Antibody variants against a Streptomyces winged-helix protein

The starting design is an antibody Fv that sits across helices and adjoining loops of a Ribonuclease R winged-helix domain-containing protein from Streptomyces. Every structure and binding outcome here comes from computation rather than experiment.

Target: MRVVPDRVEGMGLQALTSEYRRIMEIVAGADGPVTAKDVALALGRETTPAKIEPVRGRLRKLSDRGWLVRTVSGRYRPR

Starting design: VH: QVELVQSGAEVKKPGESLKISCKGSGYDFSIYFLGWVRQAPGKGLEWMGIILPAISKTRYSPSFQGQVTISADKSISTAYLQWSSLKASDTAMYYCATSLSLLSGFEYWGQGTLVTVSS VL: DIALTQPASVSGSPGQSITISCTGTSSDFDLLQFISWYQQHPGKAPKLMIYDASKRPSGVSNRFSGSKSGNTASLTISGLQAEDEADYYCSSFDFSSFRGVFGGGTKLTVL

In silico complex, binder last:
Amino acid sequence: MRVVPDRVEGMGLQALTSEYRRIMEIVAGADGPVTAKDVALALGRETTPAKIEPVRGRLRKLSDRGWLVRTVSGRYRPR
Amino acid sequence: QVELVQSGAEVKKPGESLKISCKGSGYDFSIYFLGWVRQAPGKGLEWMGIILPAISKTRYSPSFQGQVTISADKSISTAYLQWSSLKASDTAMYYCATSLSLLSGFEYWGQGTLVTVSS
Amino acid sequence: DIALTQPASVSGSPGQSITISCTGTSSDFDLLQFISWYQQHPGKAPKLMIYDASKRPSGVSNRFSGSKSGNTASLTISGLQAEDEADYYCSSFDFSSFRGVFGGGTKLTVL
Repeated sequence: MRVVPDRVEGMGLQALTSEYRRIMEIVAGADGPVTAKDVALALGRETTPAKIEPVRGRLRKLSDRGWLVRTVSGRYRPR
Repeated sequence: QVELVQSGAEVKKPGESLKISCKGSGYDFSIYFLGWVRQAPGKGLEWMGIILPAISKTRYSPSFQGQVTISADKSISTAYLQWSSLKASDTAMYYCATSLSLLSGFEYWGQGTLVTVSS
Repeated sequence: DIALTQPASVSGSPGQSITISCTGTSSDFDLLQFISWYQQHPGKAPKLMIYDASKRPSGVSNRFSGSKSGNTASLTISGLQAEDEADYYCSSFDFSSFRGVFGGGTKLTVL
């Protein structure tokens, strides 16, 4: 069973675990697309490349599964 | 122990600028959403907008987009609500409030800042 | 866009139970699932009484309960007391527009 399901019409944030919900809220709370570093900062994490990569992996998964849009500049916004 | 302390009451004239503040303590200010809520005299609560201080990113209600500026200085754990040109209709109580999650409601509230705009 | 509708006023006698409704103007199930309720006494900041439709923050009396059914959320106050006289607001965050909203408020009078 996938931790992040493919998003279908009518599927809400309750389908996500708390960590992914928090990421969705961080991206939604921004006035514009955000970077993986921005999200890492908002989660209270160190912003070294090694510490950002797990966050980037989660953002890519949300994007791949229809929860977020990844822009051509590598930023993320709500669908 | 979480506390939000707002700047004092303001009496202003139409056309003047104003910046009011909300200082948080007892928690990690940078990772909590902070919202501003307006309450005109005798009226209900109005959601104005939010900021996430860690990344200085905001979202506004459509009614307030372009009408106010929400900002924060996380180095001093302080958020701001700012008008470039006040109107009489801006007369209201303004609350700041904070929550870790947008979906969990506002858990902590400031005491309010009364702004009176009259000629 | 979403609006939350509350009755303007409700009243009850000490010891009774009363219910305040909060009705969405759309059928967005997620909105009502994350409804919060606030109590506000005159001259005071609002206080969070219920979140996630039915959960109580620490320090909130179990006389306050929340529920939802269909397109309506409800706040129920049992064992009504004089200090419960206040304004009550429902609120939610609409994920589709990424914007918060408050209901118009309900004045509770304790007779």

Numbering runs sequentially along each chain. Heavy-chain CDR-H1 and CDR-H3 gather around target Arg22 and Glu25, while CDR-H2 reaches from the target's Ala30 and Asp31 loop to the helix bearing Asp38, Leu41 and Ala42. Light-chain phenylalanines rest against target Leu13, Gln14 and Ala28. Each variant is compared with the parent sequence, the best design so far, and only improvements carry forward.

What follows from changing heavy-chain isoleucine 55 to phenylalanine and leucine 103 to arginine? The variant is predicted to bind far worse. In CDR-H2, Ile55 lies against target Asp38 and Leu41, while Leu103 in CDR-H3 meets target Leu13. Added bulk or charge may disrupt this packing, but no reliable pose emerges to show how.

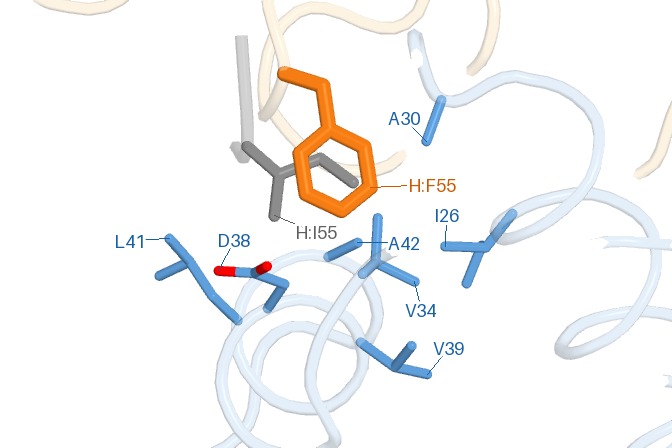
Heavy-chain isoleucine 55 (gray) to phenylalanine (orange), with target Asp38, Leu41 and Ala42 in blue. Each close-up shows one of several predicted models, with close polar atoms joined by dashes; only those that persist from model to model count as bonds in the text.

How does heavy-chain phenylalanine 33 to glycine fare? Predicted binding is far worse. This CDR-H1 ring rests on target Glu25, and without it the antibody cannot be placed with confidence. Glycine removes the side chain and frees the backbone, probably costing both packing and loop support.

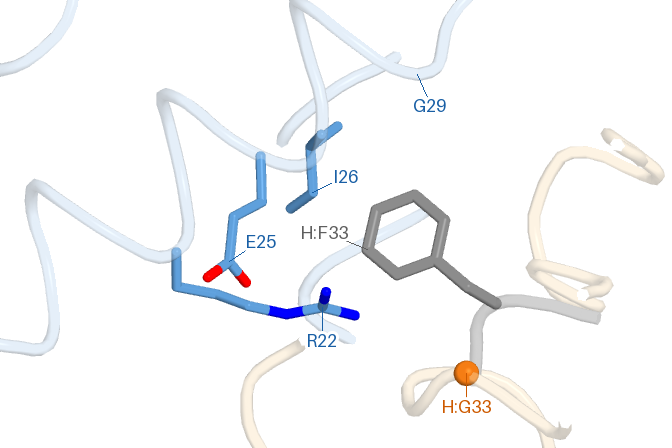
Heavy-chain phenylalanine 33 to glycine, near target Arg22, Glu25 and Ile26.

What does heavy-chain lysine 57 to serine do? It is predicted to bind far better, and the edit enters the parent sequence. This CDR-H2 position keeps its contact with target Ala30 and gains a hydrogen bond to the Asp31 backbone, suggesting that a short polar side chain fits the loop closely. Light-chain Phe29 and Phe34 also gain contacts with target Gly10 and Leu13, respectively.

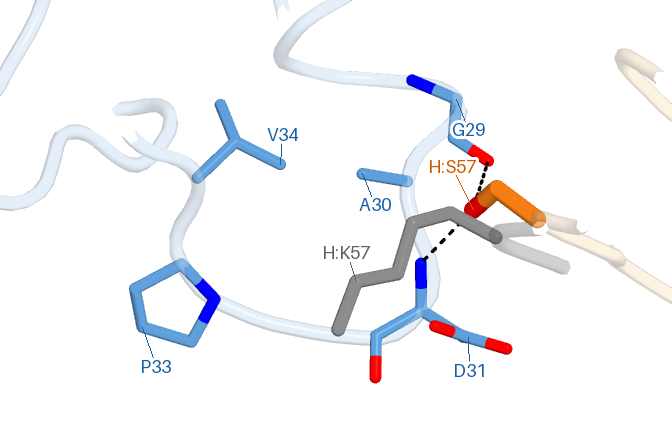
Heavy-chain lysine 57 to serine, beside target Ala30 and Asp31.

What about heavy-chain serine 57 to aspartate? This variant is predicted to bind far worse. Aspartate still touches target Ala30 but loses the backbone hydrogen bond to Asp31, whose negative charge may repel it. Packing is also lost elsewhere, including that of heavy-chain Leu52 against target Ile26.

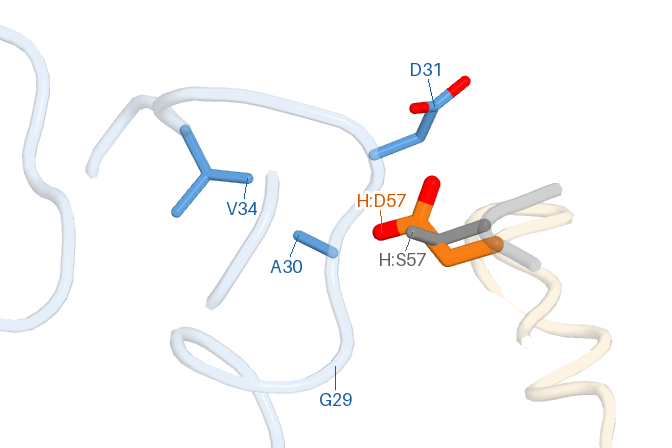
Heavy-chain serine 57 to aspartate, beside target Ala30 and Asp31.

How do heavy-chain isoleucine 31 to tyrosine and phenylalanine 33 to methionine fare together? Modelled binding is far worse. In the parent sequence, CDR-H1 meets target Arg22 and Ala42 through Ile31, and target Glu25 through Phe33. The variant has no dependable pose. Losing the ring may matter again, though the bulky tyrosine could also contribute.

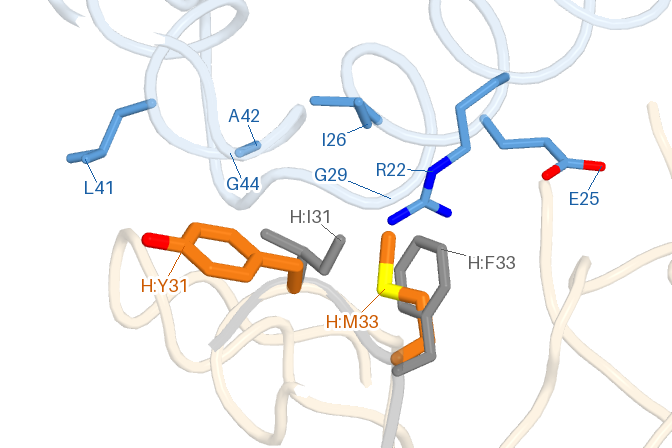
Heavy-chain isoleucine 31 to tyrosine and phenylalanine 33 to methionine, with target Arg22, Glu25 and Ala42.

What comes of light-chain glutamine 33 to asparagine with phenylalanine 98 to lysine? The pair is predicted to bind about the same and is not kept. The shorter CDR-L1 amide still reaches target Gln14. In CDR-L3, lysine trades the ring's contacts with target Glu25, Ala28 and Gly29 for Pro78. New heavy-chain hydrogen bonds to target Ala30 and Glu25 may offset the lost packing.

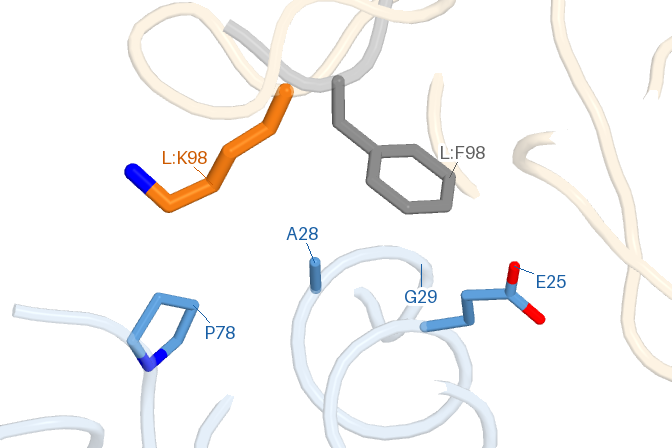
Light-chain phenylalanine 98 to lysine, with target Ala28, Gly29 and Pro78.

What happens with heavy-chain isoleucine 55 to phenylalanine plus light-chain phenylalanine 98 to leucine? The result is predicted to bind far worse. The new heavy-chain ring spreads beyond target Asp38 to Ile26, Ala30 and Ala42, while light-chain Leu98 retains only target Ala28. Extra contacts need not mean a better fit, although neither edit can be blamed alone.

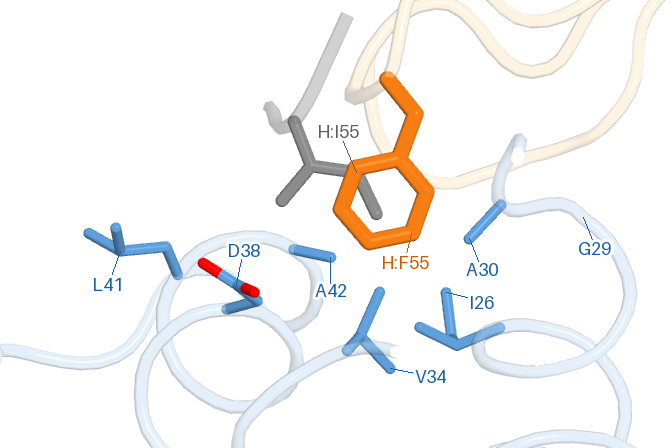
Heavy-chain isoleucine 55 to phenylalanine, among target Ile26, Ala30, Asp38 and Ala42.

How does the design respond to heavy-chain isoleucine 55 to asparagine and serine 57 to arginine? It is predicted to bind far worse. Asn55 leaves target Asp38 and only grazes Ala42. Arg57 forms a salt bridge with target Asp31 but gives up serine's bond to its backbone. The charge pair apparently cannot make up for the losses, which include heavy-chain packing against target Glu25 and Ile26.

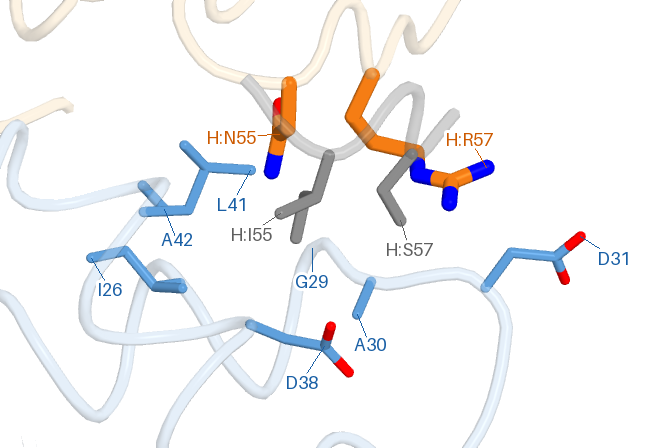
Heavy-chain serine 57 to arginine and isoleucine 55 to asparagine, with target Asp31, Asp38 and Ala42.

What do heavy-chain serine 101 to asparagine and leucine 102 to histidine do? Predicted binding hardly changes, so the parent sequence stays. Both CDR-H3 positions lose hydrogen bonds to target Glu25. His102 instead hydrogen-bonds to target Ser18 and lies against Arg21 and Glu25, so gains and losses may cancel.

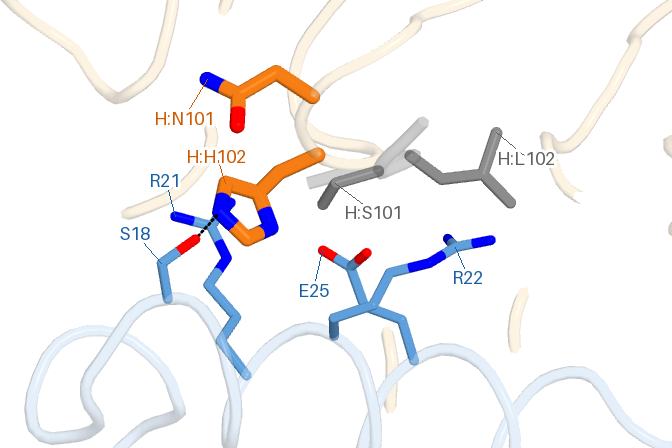
Heavy-chain leucine 102 to histidine and serine 101 to asparagine near target Ser18, Arg21 and Glu25, with the old binder laid onto the new pose.

What is the effect of light-chain phenylalanine 34 to leucine? The variant is predicted to bind worse. The CDR-L1 ring covers target Leu13 and Gln14, whereas leucine merely brushes Gln14. Hydrophobic character alone seems insufficient without the ring's reach.

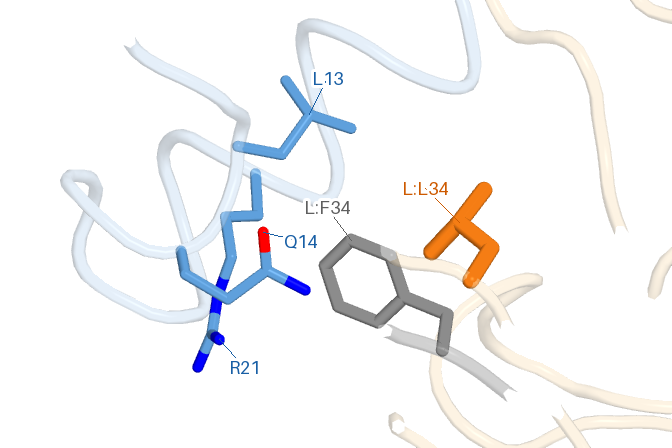
Light-chain phenylalanine 34 to leucine, near target Leu13, Gln14 and Arg21.

What about light-chain phenylalanine 29 to leucine? Computed binding is about the same, and the edit is set aside. Either side chain in this CDR-L1 position reaches target Gly10, suggesting that the ring is dispensable. A new hydrogen bond from light-chain Asp30 to the target's Leu13 backbone brings no clear benefit.

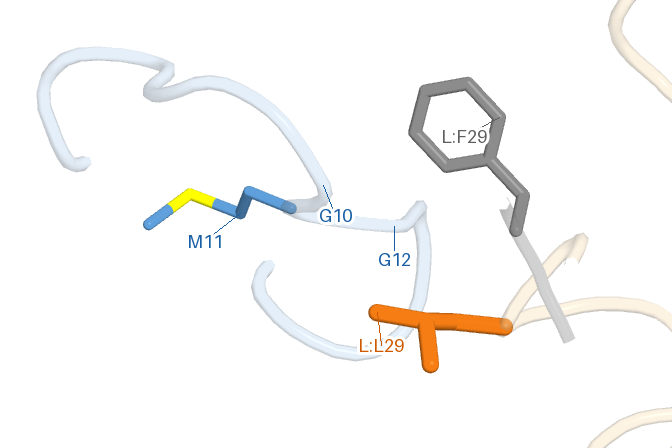
Light-chain phenylalanine 29 to leucine, beside target Gly10, Met11 and Gly12.

How does light-chain phenylalanine 34 to isoleucine compare? It is predicted to bind worse than the parent sequence. The ring's contacts with target Leu13 and Gln14 disappear, and isoleucine makes no lasting replacement. Like leucine, it probably lacks the length and flat face to span this patch.

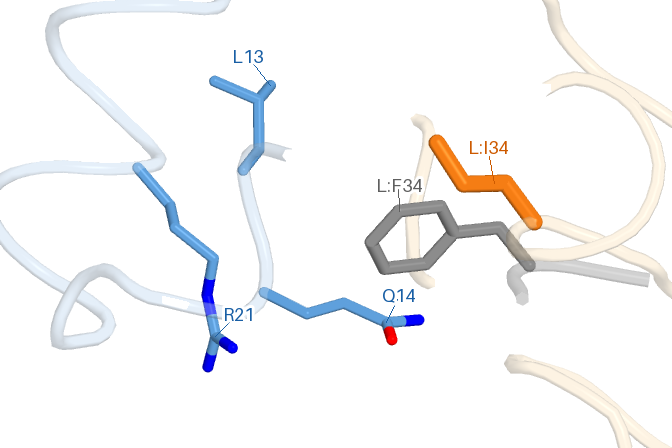
Light-chain phenylalanine 34 to isoleucine, near target Leu13, Gln14 and Arg21.

What follows from light-chain glutamine 33 to asparagine with phenylalanine 95 to leucine? This pair is predicted to bind better, and both edits carry forward. Asn33 adds a hydrogen bond to target Gln14, while Leu95 in CDR-L3 preserves the ring's contacts with target Leu13, Met24, Glu25 and Ala28. Light-chain Asp30 and Phe34 also pick up target Leu13 and Arg21, respectively. Asn33 earlier appeared in a neutral pair, so any benefit may depend on its neighbours.

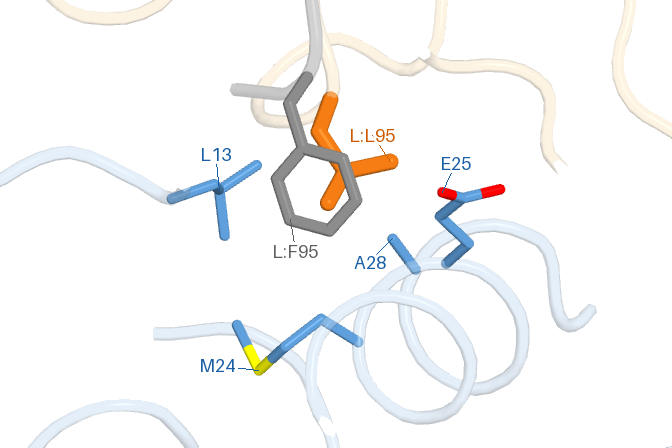
Light-chain phenylalanine 95 to leucine, with target Leu13, Met24, Glu25 and Ala28.

What does heavy-chain leucine 52 to tryptophan do? Predicted binding becomes far worse. In the parent sequence this CDR-H2 leucine only skims target Arg22, Ile26 and Ala42. Tryptophan sits more fully against Ile26 and Ala42, while heavy-chain Arg59 loses target Gly29. These contacts do not explain so large a drop, though the bigger ring may strain the loop.

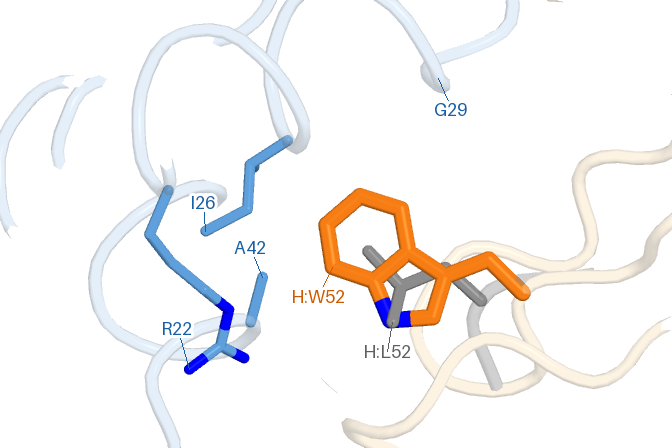
Heavy-chain leucine 52 to tryptophan, near target Arg22, Ile26 and Ala42.

What if heavy-chain leucine 52 to tryptophan comes with leucine 102 to tyrosine? The combination is predicted to bind far worse. Leu102 bonds through its backbone to target Glu25, but the variant yields no trustworthy pose for comparison. Tyrosine evidently does not rescue the tryptophan edit.

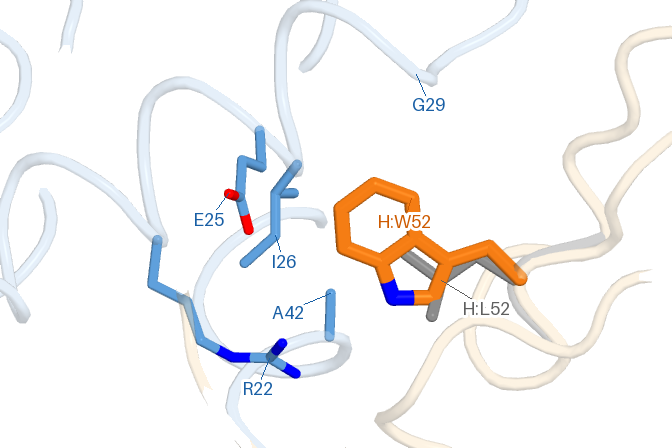
Heavy-chain leucine 52 to tryptophan, with target Glu25, Ile26 and Ala42.

How do light-chain phenylalanine 29 to valine and phenylalanine 98 to arginine fare? The variant is predicted to bind better, and both edits are kept. Val29 maintains contact with target Gly10. Where Phe98 rests on target Ala28 and Gly29, Arg98 hydrogen-bonds to the target backbone at Val27, Ala28 and Ala30 and leans on Pro78. Arginine plausibly suits the exposed carbonyls at this helix end, but neither edit is tested alone.

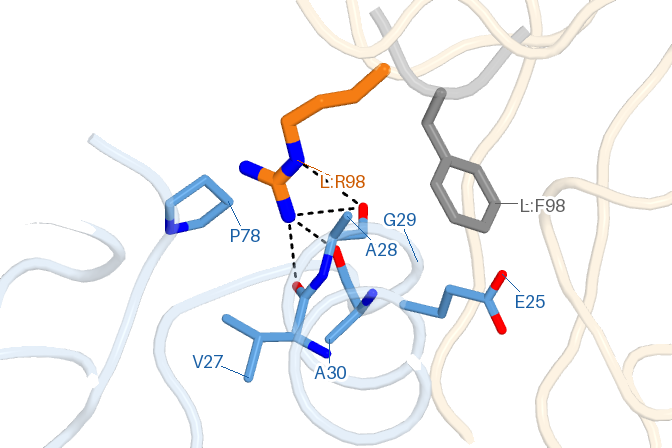
Light-chain phenylalanine 98 to arginine, with target Val27, Ala28, Ala30 and Pro78.

This variant is the best overall, predicted to bind far better than the start and with a confidently modelled interface. It carries heavy-chain Ser57 and light-chain Val29, Asn33, Leu95 and Arg98.

Final design: VH: QVELVQSGAEVKKPGESLKISCKGSGYDFSIYFLGWVRQAPGKGLEWMGIILPAISSTRYSPSFQGQVTISADKSISTAYLQWSSLKASDTAMYYCATSLSLLSGFEYWGQGTLVTVSS VL: DIALTQPASVSGSPGQSITISCTGTSSDVDLLNFISWYQQHPGKAPKLMIYDASKRPSGVSNRFSGSKSGNTASLTISGLQAEDEADYYCSSFDLSSRRGVFGGGTKLTVL

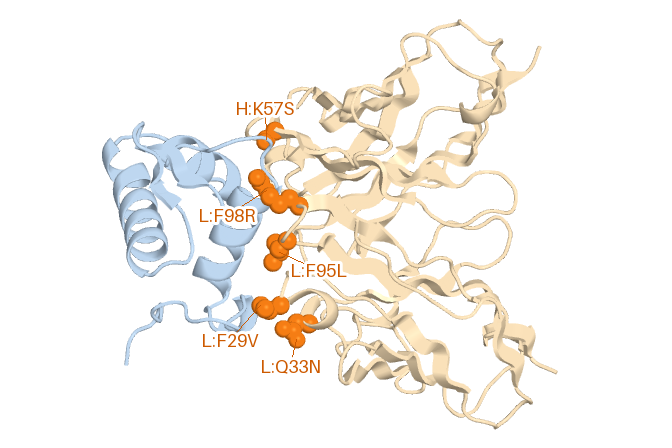
The final complex, with the target pale blue, the binder pale orange and side chains that differ from the start as orange spheres.

The predictions favor a small, uncharged hydrogen-bonding residue at heavy-chain 57, beside target Asp31, and aromatic rings at heavy-chain 33 and light-chain 34. The heavy-chain ring may act partly as support, since its contact with target Glu25 is absent from the final model. Heavy-chain Ile31, Leu52 and Ile55 supply medium-sized hydrophobic side chains around target Ile26, Leu41 and Ala42. CDR-H3 hydrogen-bonds to target Glu25 and Arg21, and Arg21 also pairs with light-chain Asp52.

On the evidence of paired edits, the favored light chain offers a short amide at 33 for target Gln14, leucine at 95 for target Leu13 and arginine at 98 for the helix end, while position 29 tolerates smaller hydrophobic residues. The clearest things to avoid are tryptophan at heavy-chain 52, charge at heavy-chain 57, glycine at heavy-chain 33 and branched aliphatic residues at light-chain 34. Replacing heavy-chain Ile55 also looks unfavorable, though it is only ever changed alongside another residue.